# Editing a minibinder against a DUF4440 protein

The target is a DUF4440 domain-containing protein from Sphingomonadales.

Target sequence: MRFALLLAGALALAACNRDKPAPQPTVEEPQVADIEAALTDSAAGWNEGDMTRFLDIYSGDPRTAFVGGEEVIHGRGEIETRYRDRYDWSGPDPSDRGVLSFFTEDFRPLGQNHALYVGQYVLEYPEGKPPATGWTSLVFERDEGGHWRIISDHSS

Starting binder: MEEFRRVTVRIRSRDRIERVLRRFVRRYGDRARIQHHEYNGYDKYPVLLRRNIFFFIYDKDGELTISAWIDEENEEIFEELVRALRRE

In silico complex, binder last:
Amino acid sequence: MRFALLLAGALALAACNRDKPAPQPTVEEPQVADIEAALTDSAAGWNEGDMTRFLDIYSGDPRTAFVGGEEVIHGRGEIETRYRDRYDWSGPDPSDRGVLSFFTEDFRPLGQNHALYVGQYVLEYPEGKPPATGWTSLVFERDEGGHWRIISDHSS
Amino acid sequence: MEEFRRVTVRIRSRDRIERVLRRFVRRYGDRARIQHHEYNGYDKYPVLLRRNIFFFIYDKDGELTISAWIDEENEEIFEELVRALRRE
């Protein structure tokens, strides 16, 4: 969208020294819609009580980082432990976890297979309890299967 | 000091909720966002007018709850939204 303009010029129409351009690359530039789709799927896991689906968005690379509060942790296993310890996953109802959604603030491609995403997360509770909001800054990497994975997560 | 505020009104049509919200947020330019989430037979509409101004609309069985964290910046805006929804 507005923030994706930096990569529009790198697509399909690369200048060549021929009248007919070379075949287009098979990998499209990072699109915010694909990142938003990955986050929506992860949030669906959260909202259904499926911690595995929620966490699938994180890269399996052991250097994958999470920075939140006063902690820095690495690897999907330690990230999983954090979420298991802080939230009740015993049932599908998100009443105590909150209904998770994201609002995009900024998106910046960092080359063909990486992007920076900044957004606000929102946790809504069906009754009584006030909503929670915060900021998240995410670095995404496109894996060999074409799926976008978080390699660095800084959330407040 | 922030205060969480919640107001309940009756509204009979989901189409009216979205129409009011779209008209309302149009005043805030292209940064305003409305989302719609359906969960377990009820509907939620988180509304972001700008970075720190969120309004939350929750419809269950025709009872509409409008809520927000209220501060000096957003109180009049919140009351205007409540009035707009109450008129429907």

All structures and binding outcomes here are computed predictions, not experimental measurements.

## The target's strands and flanking prolines

The first variant makes F4Q and Y42R in the binder. F4 rests on target P130 and P131, while Y42 has no stable contact. This is a far poorer predicted binder than the starting design, which remains the baseline. It cannot be placed reliably on the target, perhaps because glutamine lacks a flat ring to lay against prolines.

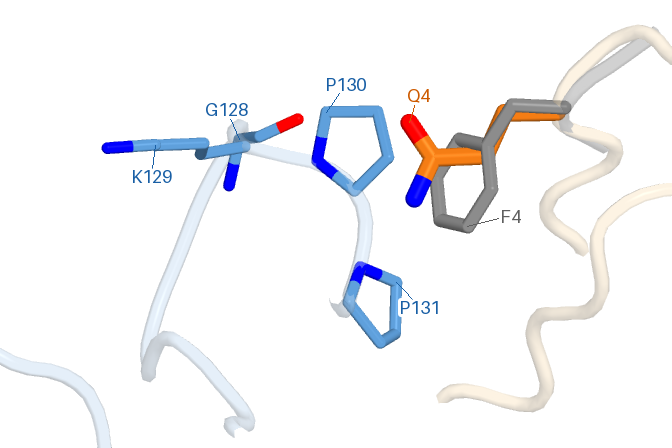
F4Q overlaid on the earlier pose near target P130 and P131, with the old side chain gray, the new one orange and target residues blue. These views use one predicted model apiece and draw its polar contacts as dashes; a bond that most other predictions lack is treated as absent in the text.

Next come Q35Y and H37T in binder strand 2. Q35 hydrogen-bonds to the target's F102 backbone and touches F103; H37 meets target S101. The pair gives a much poorer predicted binder, with no dependable docking. Tyrosine probably cannot reproduce glutamine's hydrogen-bond geometry, though either edit could be responsible.

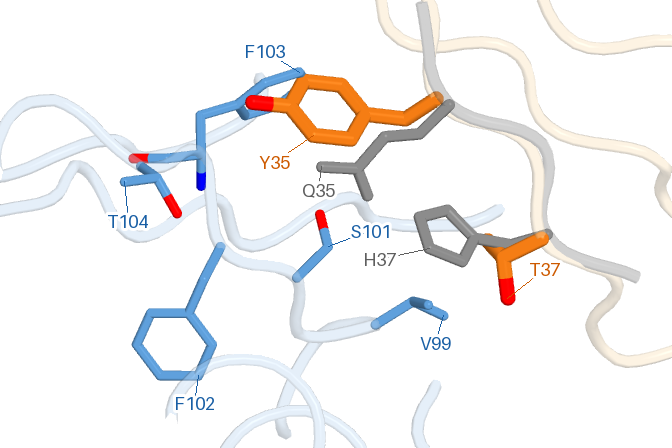
Q35Y and H37T overlaid on the earlier pose beside target S101, F102 and F103.

R31E, H37Q and F56E change a free loop residue, the histidine on target S101 and the ring covering target V122, E124 and P131. The variant is a poorer predicted binder. It shifts, Q37 bonds to target N47, and F4 leaves its prolines. E56 lies near target E124, suggesting that repulsion has replaced hydrophobic packing.

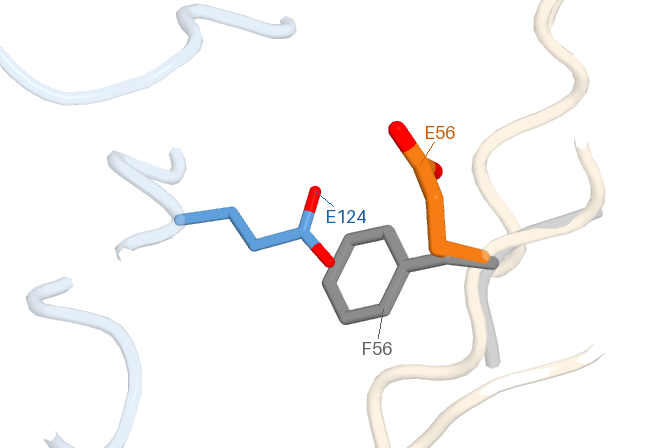
F56E beside target E124, with the old binder overlaid on the new pose.

F4L takes the ring off target P130 and P131, while D30S and R31Y alter loop residues without steady contacts. The result is a poorer predicted binder. L4 only grazes target P126, Y31 brushes target E105, and several strand contacts disappear. Hydrophobicity alone may not suffice at position 4.

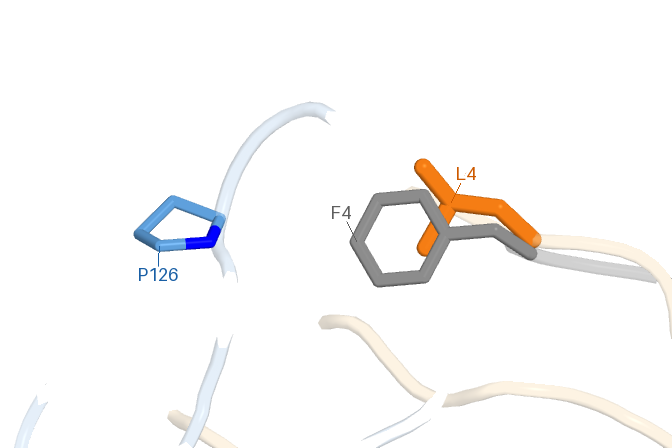
F4L near target P126, with the old binder overlaid on the new pose.

P46E replaces a proline lying on target F103 and E124, and Y58H a tyrosine against target P126. Together they make a far poorer predicted binder, with no convincing placement. I suspect the acid introduced beside target E124.

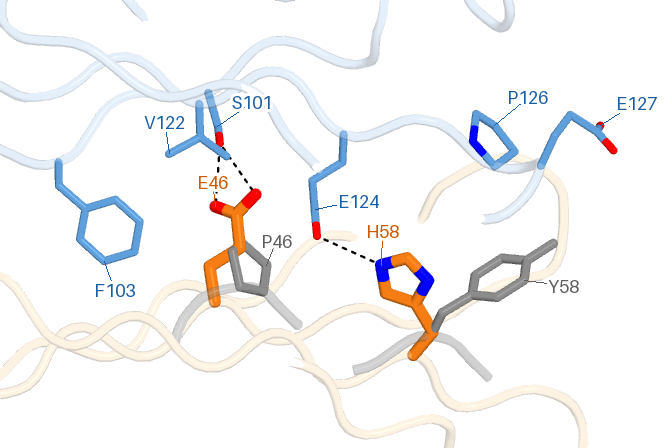
P46E and Y58H with target F103, E124 and P126.

Y39W, F56Y and W69L all alter aromatics. Y39 touches target P94, F56 covers the target's V122 patch, and W69 lies on target P130 while bonding to the P131 backbone. This variant is a much poorer predicted binder. Its position is uncertain, so blame is hard to assign, although leucine cannot supply tryptophan's hydrogen bond.

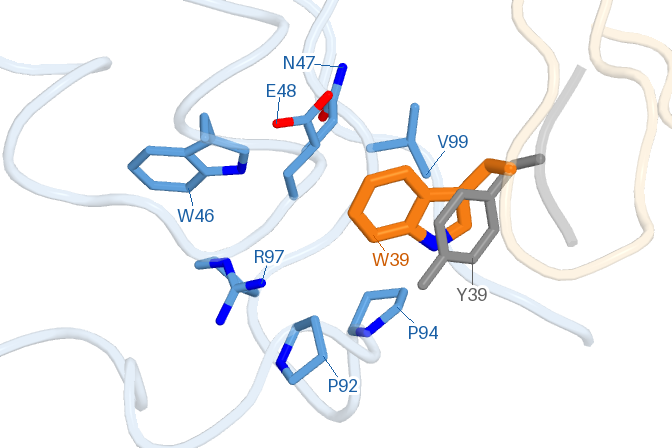
Y39W with target N47, P94 and V99.

## Around target F103 and Q120

L48Q and Y58Q put glutamines where leucine touches target F103 and tyrosine touches target P126. The variant is a better predicted binder and becomes the baseline. Q48 keeps the F103 contact and hydrogen-bonds to target Q120, which also gains a backbone hydrogen bond with binder N52. Q58 only skims target Y125 and P126. The likely gain is at 48, where methylenes preserve packing and the amide finds a polar partner, but neither edit is tested alone.

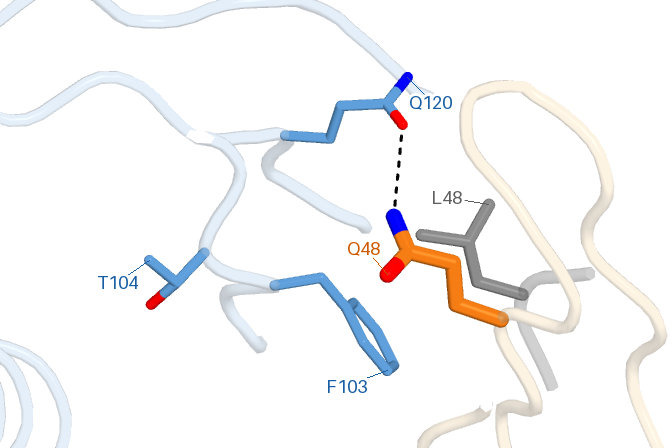
L48Q with target F103, T104 and Q120.

R31H, Q35Y and Y42V follow. In this baseline, R31 bonds to the target's E105 backbone, Q35 to its F102 backbone, and Y42 leans on its P126. Out comes a far poorer predicted binder with no settled binding mode, plausibly because those backbone bonds are disrupted.

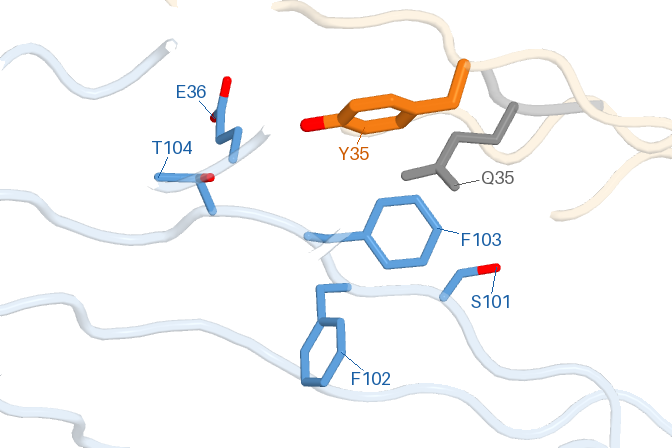
Q35Y with target S101, F102 and F103.

R6I, R33E and F54K replace an arginine grazing target G128, another lying on target F103, and a ring spanning target F103, Q120 and V122. The combination is a much poorer predicted binder and cannot be docked with confidence. Burying lysine in that largely hydrophobic patch is a likely cost.

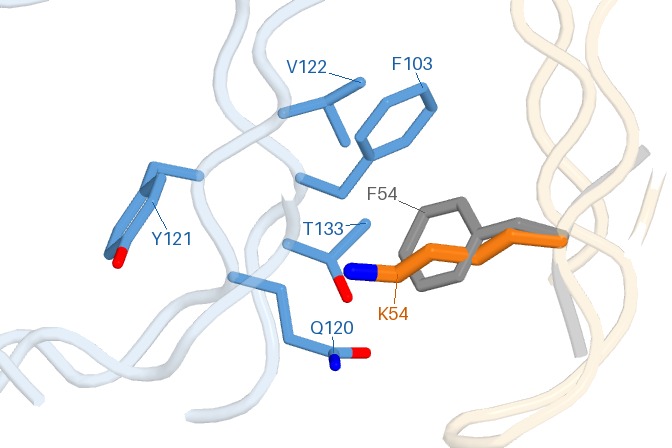
F54K overlaid on the earlier pose against target F103, Q120 and V122.

R33Y changes the arginine on target F103, and N40L an asparagine bonded to target D93. This is a far poorer predicted binder. Y33 still touches F103 and L40 lies against target D93 and P94, but the D93 bond and binder N52's bond to target Q120 are gone. Such modest changes hardly explain the size of the drop.

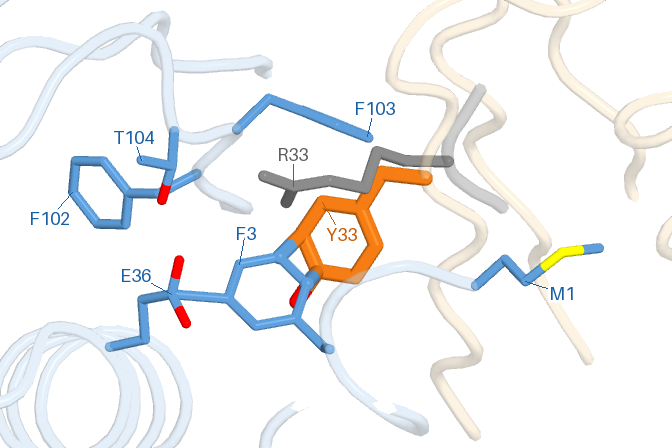
R33Y with target F102, F103 and T104.

## The target loop from E127 to P131

F4Y, R6E and T8R run along binder strand 1, where F4 covers target P130 and P131, R6 brushes target G128, and T8 has no steady partner. They yield a better predicted binder, and all three join the baseline. Y4 keeps the prolines, E6 bonds to the G128 backbone, and binder R8 and T65 reach target E127. A broader hold on this loop probably outweighs losing binder N52's bond to target Q120.

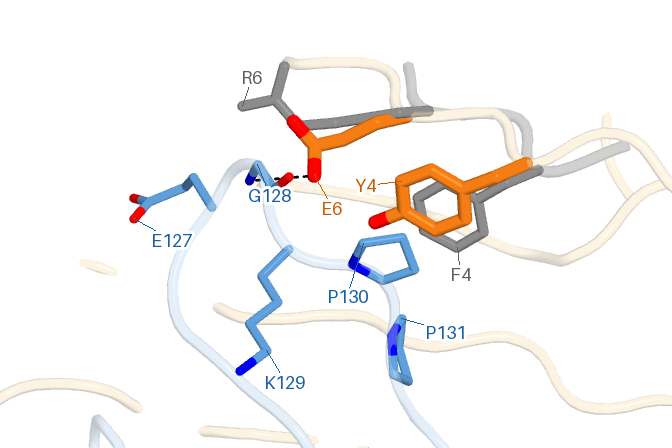
F4Y and R6E along target E127 to P131.

Y4F removes a hydroxyl from the ring on the target prolines, E6D shortens the acid bonded to target G128, and F56Y adds a hydroxyl over target V122, E124 and P131. The variant is a much poorer predicted binder. Both rings keep their partners, but D6 loses contact and Q48 loses its bond to target Q120, although new polar contacts form elsewhere. Aspartate may be too short, and the hydroxyl at 56 may be hard to accommodate.

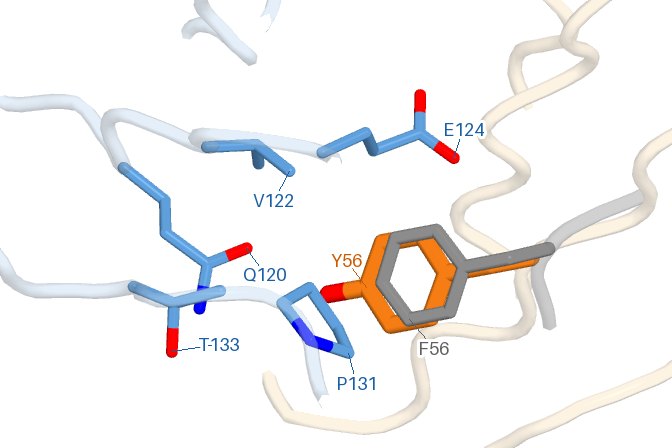
F56Y with target V122, E124 and P131.

E6R, Q35Y and F56L alter the residues bonded to the target's G128 and F102 backbones and the ring on its V122. A far poorer predicted binder results, with no trustworthy placement. Each variant containing Q35Y behaves this way, which casts suspicion on that edit without isolating it.

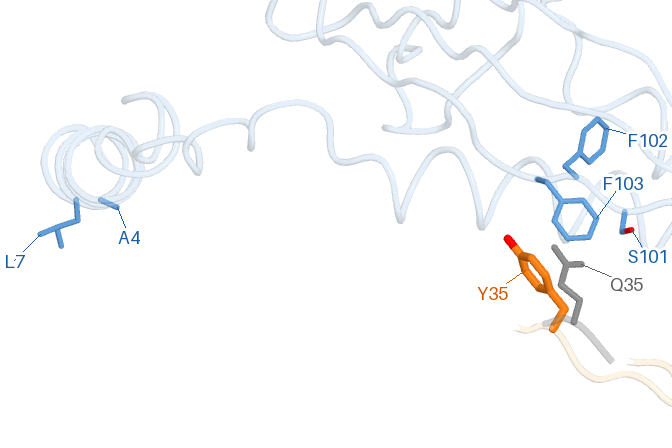
Q35Y beside target S101, F102 and F103.

## The rim of the interface and the binder's helices

N40G removes the side chain bonded to target D93, while A84E changes a helix position with no stable target contact. This is a better predicted binder, and both edits enter the baseline. G40 just brushes target D93 and P94, while E6 gains contact with target E127 and Y42 with target P126. The D93 bond is evidently dispensable. Glycine may relax the binder loop, though a contribution from E84 cannot be excluded.

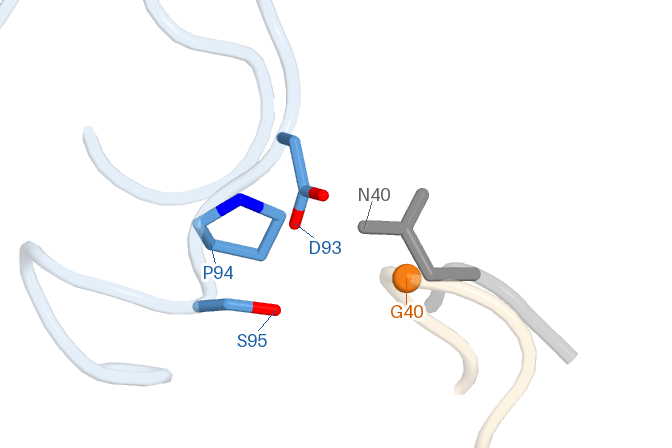
N40G with target D93, P94 and S95.

H37V replaces the histidine on target S101, and K44N a lysine that lies along target V99 and E124 and bonds to the Y125 backbone. The pair makes a poorer predicted binder. V37 meets V99, N44 scarcely reaches V99 and E124, and packing around target E127 falls away. Asparagine probably misses lysine's reach and its charge beside E124.

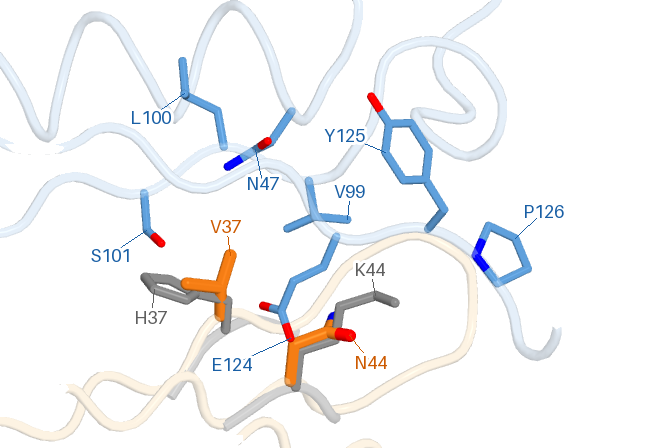
K44N and H37V with target V99, S101, E124 and Y125.

I57P changes a strand residue without a target partner, and W69F the tryptophan that touches target P130 and bonds to the P131 backbone. The variant is about as good a predicted binder as the baseline, which stays. F69 contacts both prolines without that bond, suggesting that the ring is what matters here.

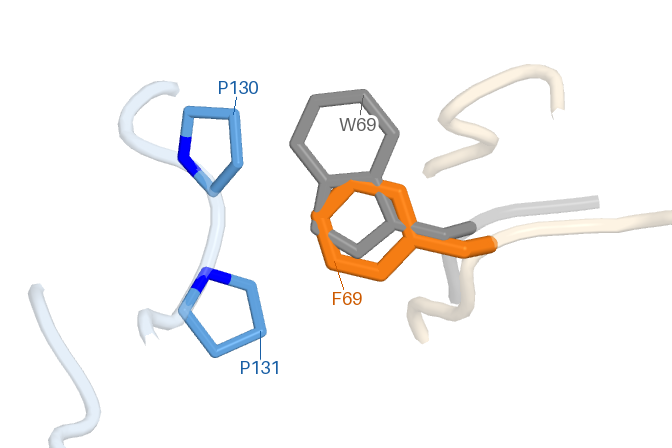
W69F against target P130 and P131.

F24V and E80R alter binder helix residues, neither steadily touching the target. As a predicted binder the variant is essentially unchanged, and the edits are not kept. Binder N52 gains a backbone bond with target Q120, but the new side chains stay off the interface, which probably explains the indifference.

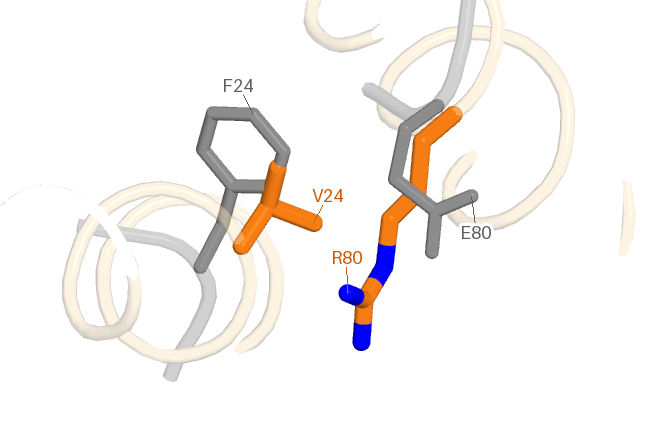
F24V and E80R, with no target residue close enough to draw.

## The interface as a whole

The best design carries F4Y, R6E, T8R, N40G, L48Q, Y58Q and A84E. It is a far better predicted binder than the start, with a confidently modelled interface.

Final binder: MEEYREVRVRIRSRDRIERVLRRFVRRYGDRARIQHHEYGGYDKYPVQLRRNIFFFIQDKDGELTISAWIDEENEEIFEELVRELRRE

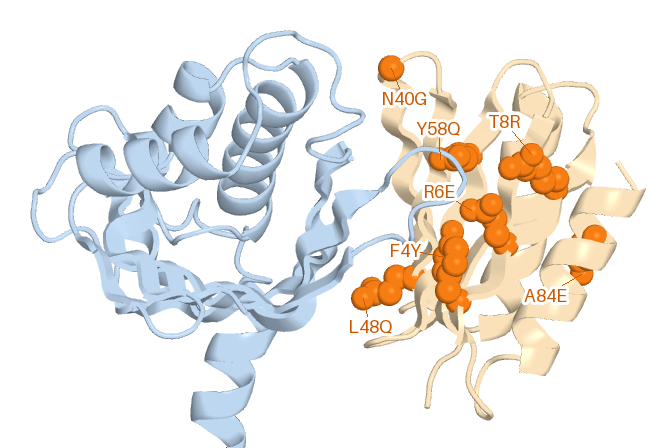
The final complex, with the target pale blue, the binder pale orange and side chains that differ from the start as orange spheres.

The predictions favor a binder sheet with a nonpolar centre: P46, F54 and F56 over the target surface around F103 and V122. Beside it, they favor aromatic rings at binder positions 4 and 69 against target P130 and P131, with either tryptophan or phenylalanine serving at 69.

Around that centre, they favor polar side chains long enough to reach their partners. Binder Q35, K44 and E6 bond to the target backbone at F102, Y125 and G128, respectively, and Q48 bonds to target Q120. Binder R8 lies against target E127, while R31 and R51 form salt bridges with target E105. Glycine suits the loop at 40.

Because the edits come in groups, the cautions are inferences. The predictions argue against acids at binder 46 or 56 near target E124, lysine at 54, tyrosine at 35 or 56, shorter side chains at 6 or 44, and losing the ring at 4.